The target is an association-domain protein of the calcium/calmodulin-dependent protein kinase II family from the green algal family Selenastraceae, and the sequence used may cover just one domain.

Target sequence: MATDDLRAHLLKLQQEQLNAIGRGDYEAYAELCCGRMSCFEPEARGNLVEGLPFHETYFKHRAAGGATALLNTMSRPLVQLLGGEGDAAVGAVISYVRLVQVKDAEGKHATTATQETRVWERRRPGTGAEPWGTWINVHLHRSPA

Starting minibinder, 63 residues: MSEEMRNIIKDLIKIAKEFIKEIKERLKANEENGGDPAEEARLLRRLAEFEQTLRIYIEALRQ

The site runs from target Glu43 to His61. Its helical parts present Glu43, Ala44, Pro53, Phe54, Glu56, Thr57, Tyr58, Lys60 and His61, while Arg45 and Asn47 to Glu50 lie in loop. The binder's first helix lies mainly against target Glu43 and the stretch from Glu56 to His61, and its second crosses target Pro53 and Phe54 toward Ala44 and Arg45. All structures and outcomes here are computed rather than measured, so real binding may differ. Each mutant is made from, and compared with, the current lead, initially the starting design.

## Mutant 1: p.Ile56Glu/p.Tyr57Met

In the binder's second helix, p.Ile56Glu/p.Tyr57Met replaces an isoleucine resting on target Ala44, Asn47 and Val49, and a tyrosine that lies against target Phe54 and Thr57, hydrogen bonding to Thr57 and the Phe54 backbone. The mutant ranks far lower and cannot be placed reliably on the target. A carboxylate on a largely nonpolar patch may be costly, but the two effects cannot be separated.

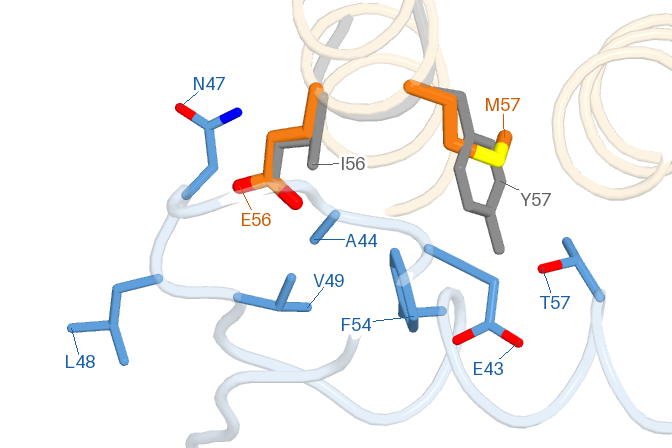
The p.Ile56Glu/p.Tyr57Met mutant is laid onto the earlier pose near target Ala44, Val49, Phe54 and Thr57, with old side chains gray, new ones orange and target residues blue. Here and below, any dashes link polar atoms that lie close in one sampled model; the text follows the consensus of the predictions, so the two can differ.

## Mutant 2: p.Tyr57Lys

With p.Tyr57Lys, only the binder tyrosine bonded to target Phe54 and Thr57 changes. The swap is predicted to destabilize the complex greatly. No dependable binding geometry emerges, plausibly because a charged amine is hard to accommodate against the target's Phe54 ring.

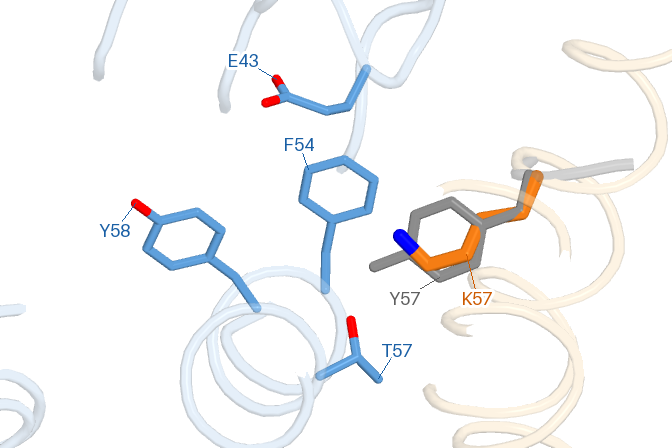
The p.Tyr57Lys swap is shown beside target Glu43, Phe54, Thr57 and Tyr58.

## Mutant 3: p.Phe19His

Binder Phe19, in the first helix, leans on target Glu56, Thr57 and Lys60, and p.Phe19His gives it a smaller, polar ring. Predicted affinity is much lower, and the binder's placement becomes uncertain. The phenyl ring probably covers the aliphatic parts of these target side chains better than imidazole can.

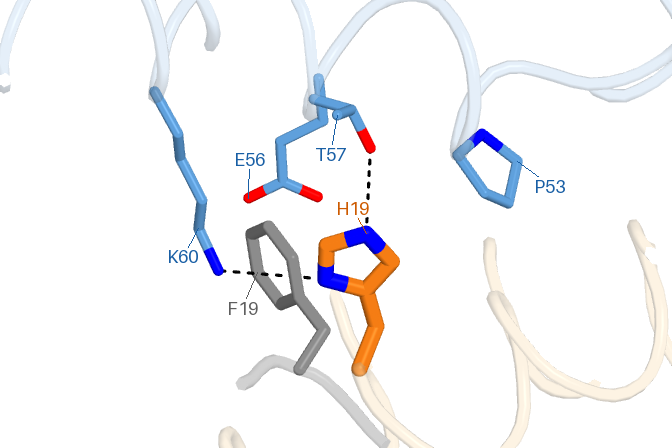
Target Pro53, Glu56, Thr57 and Lys60 are drawn around p.Phe19His.

## Mutant 4: p.Glu59Ser

The swap p.Glu59Ser shortens a second-helix residue that only grazes target Asn47. The ranking is essentially unchanged, and the current lead stays. Serine is just as marginal to target Asn47, suggesting that neither length nor charge matters much here.

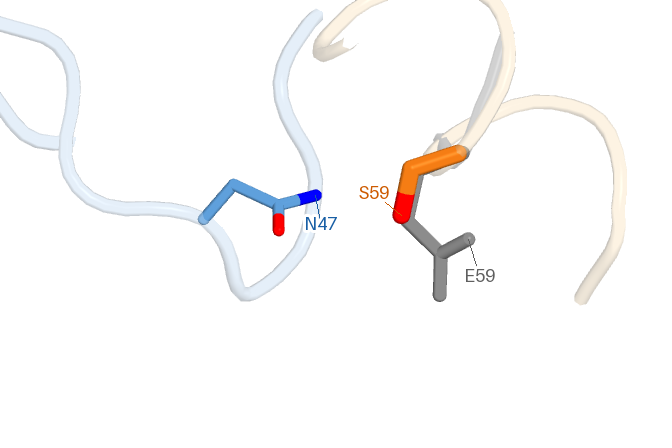
The p.Glu59Ser swap appears next to target Asn47.

## Mutant 5: p.Arg46Ala

Binder Arg46 forms a salt bridge from the second helix to target Glu56, and p.Arg46Ala trims it to a methyl group. The mutant scores about level with the current lead and is not kept. The binder adopts a different pose, with the alanine brushing target His109. The bridge may be dispensable, although the shift complicates that reading.

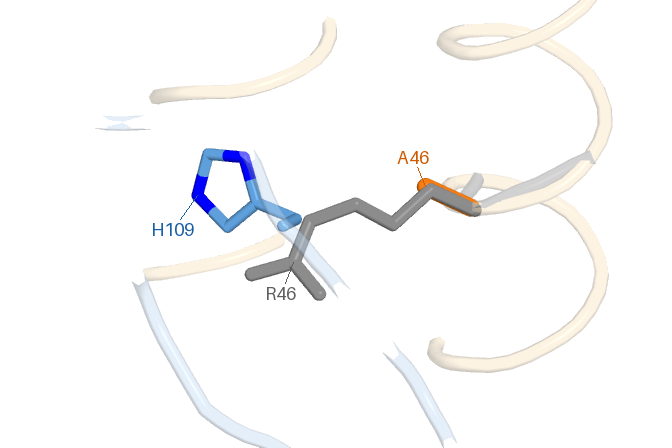
The p.Arg46Ala swap is shown near target His109, with the old binder laid onto the new pose.

## Mutant 6: p.Ile9Leu

In the first helix, p.Ile9Leu moves the branch point of a side chain that skims target Glu43 and Arg45. Predicted affinity hardly changes, and the swap is not carried forward. Leucine skims only target Glu43, while binder Ala60 loses contact with target Ala44 and binder Gln63 loses its backbone hydrogen bond to target Arg45. These contacts apparently contribute little.

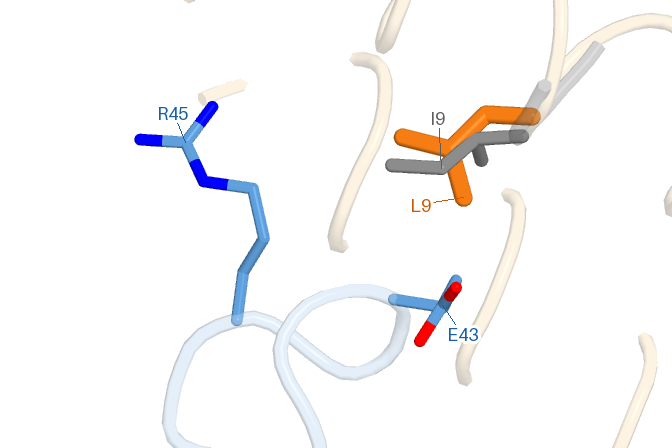
Target Glu43 and Arg45 are drawn beside p.Ile9Leu.

## Mutant 7: p.Arg46Gln/p.Tyr57Phe

The pair p.Arg46Gln/p.Tyr57Phe neutralizes the binder's partner for target Glu56 and removes the hydroxyl from the tyrosine bonded to target Phe54 and Thr57. It ranks far worse, with no trustworthy placement. Since alanine is tolerated at binder position 46, suspicion falls on keeping a bulky ring at 57 without its hydrogen bonds, though neither swap is tested alone.

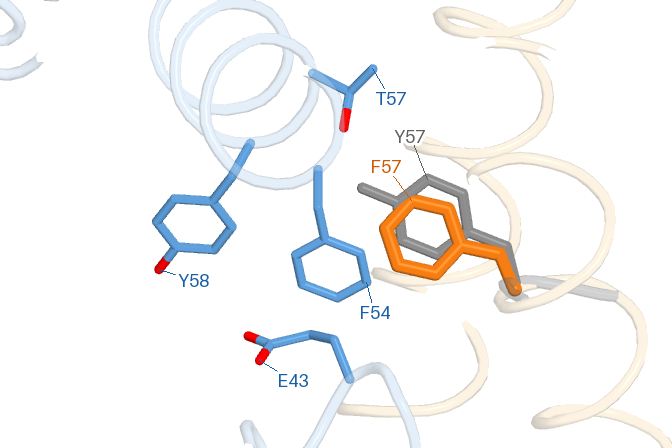
The p.Tyr57Phe swap is laid onto the earlier pose near target Glu43, Phe54, Thr57 and Tyr58.

## Mutant 8: p.Ile8Phe

Binder Ile8, in the first helix, scarcely reaches target Glu43 and His61, and p.Ile8Phe makes it aromatic. The mutant ranks higher and becomes the current lead. The new ring settles against target Glu43, Tyr58 and His61, and binder Asp11 gains a hydrogen bond to that histidine. The larger side chain probably fills space that isoleucine leaves open.

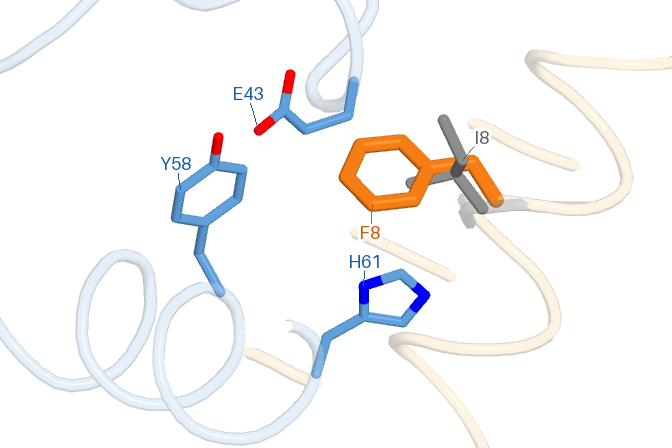
The p.Ile8Phe swap is shown with target Glu43, Tyr58 and His61.

## Mutant 9: p.Met1Trp/p.Ile9Lys

In the current lead, the binder's terminal Met1 rests on target Arg45 and its first-helix Ile9 on target Glu43; p.Met1Trp/p.Ile9Lys changes both. The result scores far below the lead. Tryptophan makes only glancing contact with target Pro42 and Pro144, while lysine keeps the Glu43 contact but sits close to the positive target Arg45. Charge repulsion, lost methionine packing or both could be responsible.

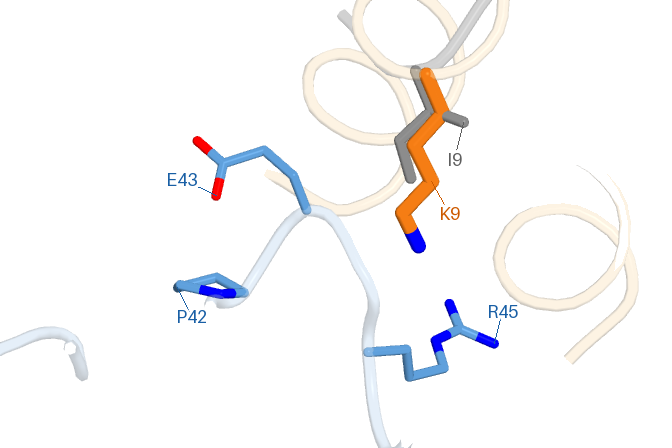
The p.Ile9Lys swap appears with target Pro42, Glu43 and Arg45.

## Mutant 10: p.Phe19Asn

With p.Phe19Asn, a small amide replaces the binder ring covering target Glu56, Thr57 and Lys60. Predicted affinity is lower. Asparagine retains only target Lys60, to which it hydrogen bonds; binder Arg46 now approaches that like-charged lysine, and binder Thr53 loses contact with target Pro53. As with histidine, polarity seems a poor substitute for broad nonpolar coverage.

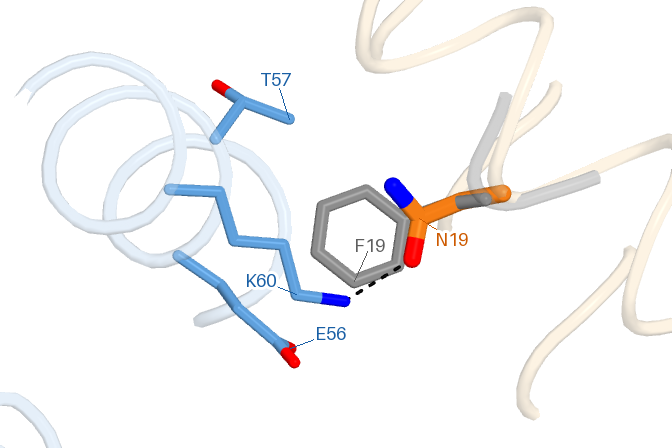
Target Glu56, Thr57 and Lys60 are drawn around p.Phe19Asn.

## Mutant 11: p.Ile56Ser

The swap p.Ile56Ser puts a small hydroxyl side chain where the binder's second helix meets target Ala44 and Val49. It is predicted to destabilize the complex severely, and no reliable arrangement is found. Loss of hydrophobic contact is the likely cause, which would also fit the earlier mutant carrying glutamate here.

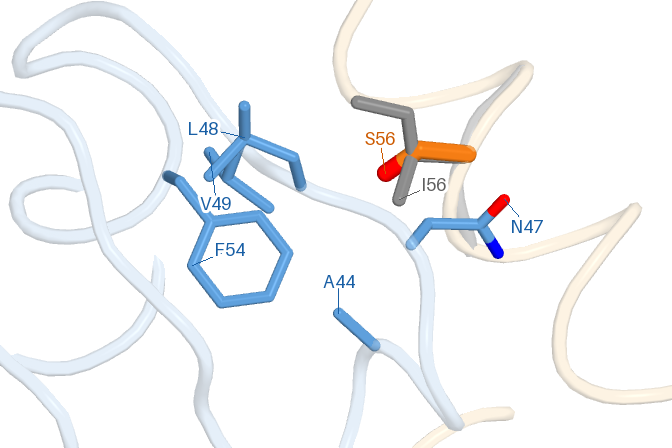
The p.Ile56Ser mutant is laid onto the earlier pose near target Ala44, Asn47, Val49 and Phe54.

## Mutant 12: p.Leu12Arg

Binder Leu12 contacts target Glu43 and His61 from the first helix, and p.Leu12Arg makes it longer and positively charged. The mutant ranks much lower, and its position on the target is unresolved. In this background, which includes binder Tyr57, the guanidinium group may lack room or free hydrogen-bonding partners.

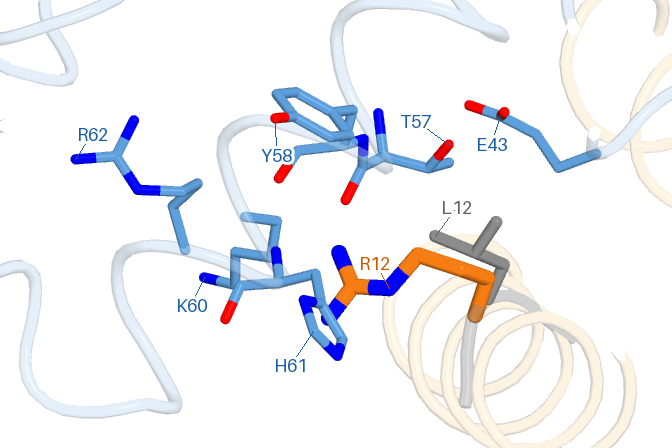
The p.Leu12Arg mutant is laid onto the earlier pose near target Glu43, Thr57, Tyr58 and His61.

## Mutant 13: p.Gln52Arg

In the second helix, p.Gln52Arg replaces a glutamine that has no consistent contact with the target. This mutant scores above the current lead and takes its place. Arginine hydrogen bonds to the backbone of target Glu50, although binder Met5 loses contact with target Glu43, and binder Leu12 with target Glu43 and His61. Its reach plausibly adds an attachment to the target loop.

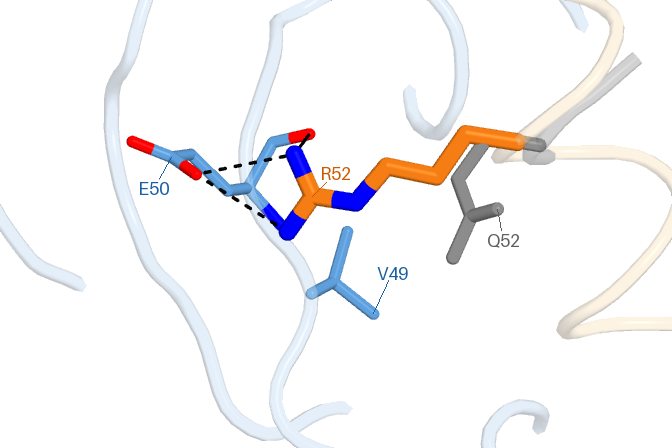
The p.Gln52Arg swap is shown beside target Val49 and Glu50.

## Mutant 14: p.Phe8Asn

The swap p.Phe8Asn exchanges the first-helix ring lying against target Glu43, Tyr58 and His61 for an amide. Predicted affinity is far lower. Asparagine touches only target His61, and binder Arg52 loses its bond to target Glu50. Binder Met5 and Leu12 recover their earlier contacts without compensating, which supports an important space-filling role for the ring.

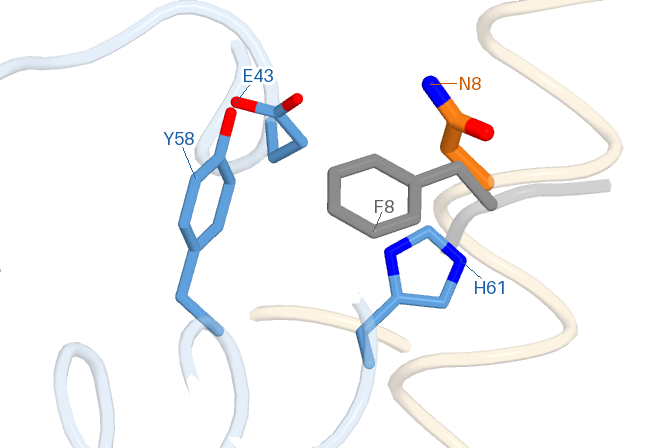
Target Glu43, Tyr58 and His61 are drawn around p.Phe8Asn.

## Mutant 15: p.Asp11Asn

Binder Asp11, in the first helix, touches and hydrogen bonds to target His61; p.Asp11Asn keeps its shape but removes its charge. The mutant ranks worse. Asparagine preserves both interactions, while binder Leu12 trades target Tyr58 for Glu43 and His61, and binder Met5 regains target Glu43. The contacts do not clearly explain the decline, though a carboxylate may be the stronger partner for histidine.

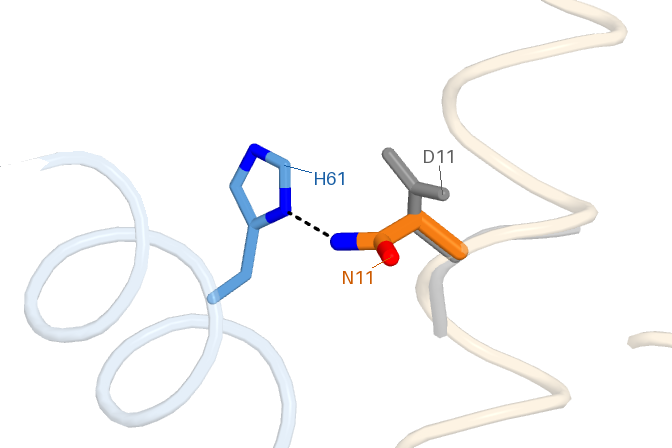
The p.Asp11Asn swap appears next to target His61.

## Mutant 16: p.Tyr57Asn

With p.Tyr57Asn, a short polar residue replaces the binder tyrosine that covers and bonds to target Phe54 and Thr57. It scores far below the current lead and yields no credible docked structure. Asparagine is probably too short to reproduce the tyrosine's bonds and too polar to suit target Phe54.

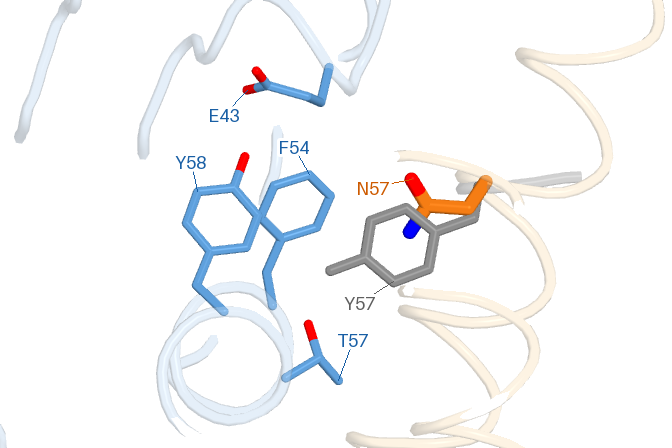
The p.Tyr57Asn mutant is laid onto the earlier pose near target Glu43, Phe54, Thr57 and Tyr58.

## Mutant 17: p.Phe50Lys

Binder Phe50, in the second helix, sits against target Pro53, and p.Phe50Lys substitutes a flexible, charged chain. The mutant ranks far lower, with no well-defined binding mode. Aromatic rings pair well with proline, so lysine likely sacrifices a useful nonpolar contact, and it might also disturb packing between the binder's helices.

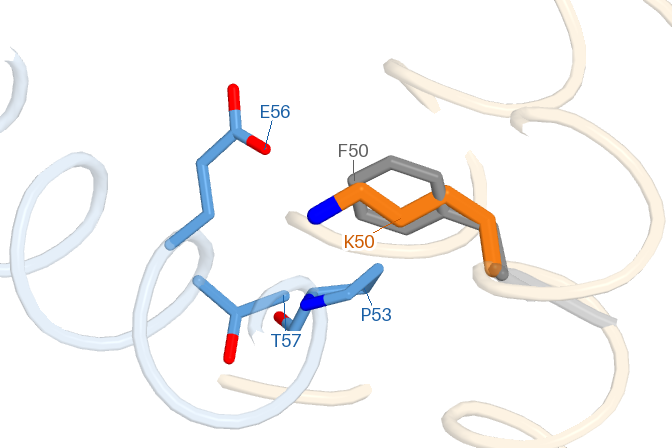
The p.Phe50Lys mutant is laid onto the earlier pose near target Pro53, Glu56 and Thr57.

## Mutant 18: p.Tyr57Leu

The swap p.Tyr57Leu places a branched aliphatic side chain where the binder tyrosine covers and bonds to target Phe54 and Thr57. It is predicted to stabilize the complex and is carried forward. Leucine contacts only target Phe54, without hydrogen bonds. Binder Leu12 regains target His61 and binder Ile56 regains target Asn47, while binder Arg52 loses its bond to target Glu50.

A compact hydrophobe may let the helices seat more closely. That would fit the poor results with lysine and asparagine, and the double mutants containing methionine or phenylalanine hint that shape matters as well as hydrophobicity.

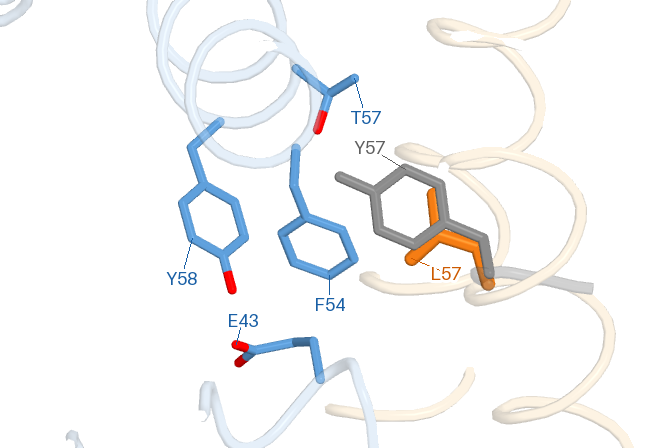
The p.Tyr57Leu swap is shown with target Glu43, Phe54, Thr57 and Tyr58.

## Mutant 19: p.Leu12Arg/p.Glu49Gly

The pair p.Leu12Arg/p.Glu49Gly alters the first-helix leucine, now touching target Glu43, Thr57, Tyr58 and His61, and a second-helix glutamate resting on target Pro53. The mutant ranks better and becomes the current lead. Arginine lies along target Phe54, Thr57 and Tyr58, hydrogen bonding to Thr57 and the Phe54 backbone, while glycine hardly reaches target Pro53. Binder Met5 regains target Glu43, and binder Gln63 forms a backbone hydrogen bond to target Arg45.

The arginine's hydrogen-bond partners are those once used by binder Tyr57. Replacing that tyrosine with leucine plausibly frees them, which would explain why the same swap fares so badly in mutant 12. Binder Gly49 and Arg52 also differ from that background, however, so arginine at 12 cannot be given sole credit.

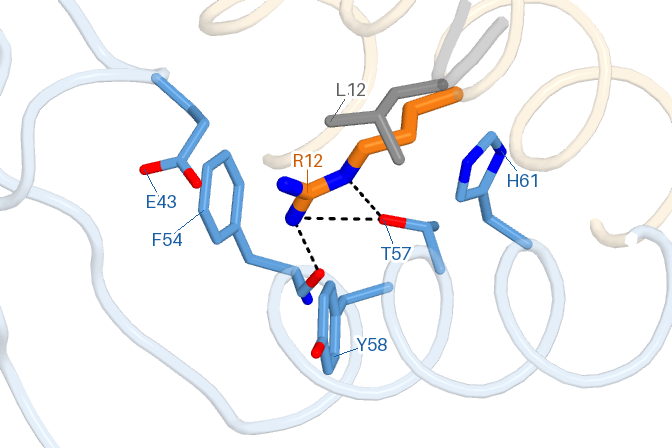
The p.Leu12Arg swap is shown with target Glu43, Phe54, Thr57, Tyr58 and His61.

## The resulting design and the target's preferences

Mutant 19 is the best design overall. It carries p.Ile8Phe/p.Leu12Arg/p.Glu49Gly/p.Gln52Arg/p.Tyr57Leu, ranks far higher than the starting design and has a confidently predicted interface.

Final sequence: MSEEMRNFIKDRIKIAKEFIKEIKERLKANEENGGDPAEEARLLRRLAGFERTLRILIEALRQ

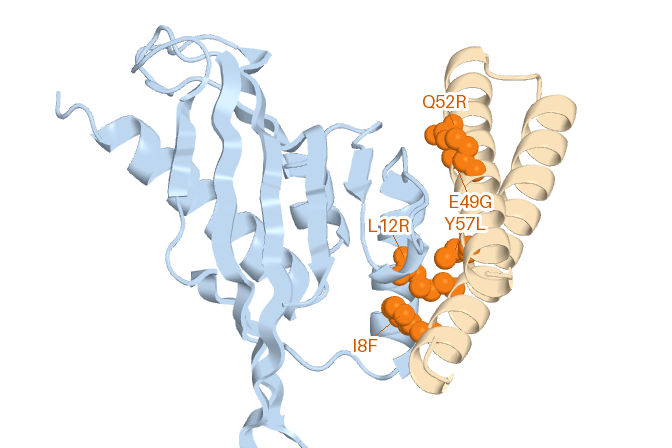
The whole final complex is shown with the target pale blue, the binder pale orange and the side chains that differ from the start as orange spheres.

The predictions favor a binder with substantial nonpolar side chains on both helices. On the first, phenylalanine suits position 8, against target Glu43, Tyr58 and His61, and position 19, against target Glu56 and Lys60. On the second, binder Phe50 covers target Pro53, binder Ile56 covers target Ala44 and Val49, and binder Leu57 meets target Phe54. Among polar residues, aspartate is preferred to asparagine at binder position 11, beside target His61. Arginine at binder position 52 helps when introduced, although its bond to the target loop does not persist.

Target Thr57 and the Phe54 backbone can take hydrogen bonds from binder Tyr57 or Arg12, but the predictions disfavor having both, and the best combination is Arg12 with Leu57 and Gly49. Binder positions 46 and 59 appear tolerant of smaller side chains, and position 9 accepts leucine. The predictions argue against polar or charged replacements at binder positions 8, 19, 50, 56 and 57 and, less certainly, against a positive charge close to target Arg45.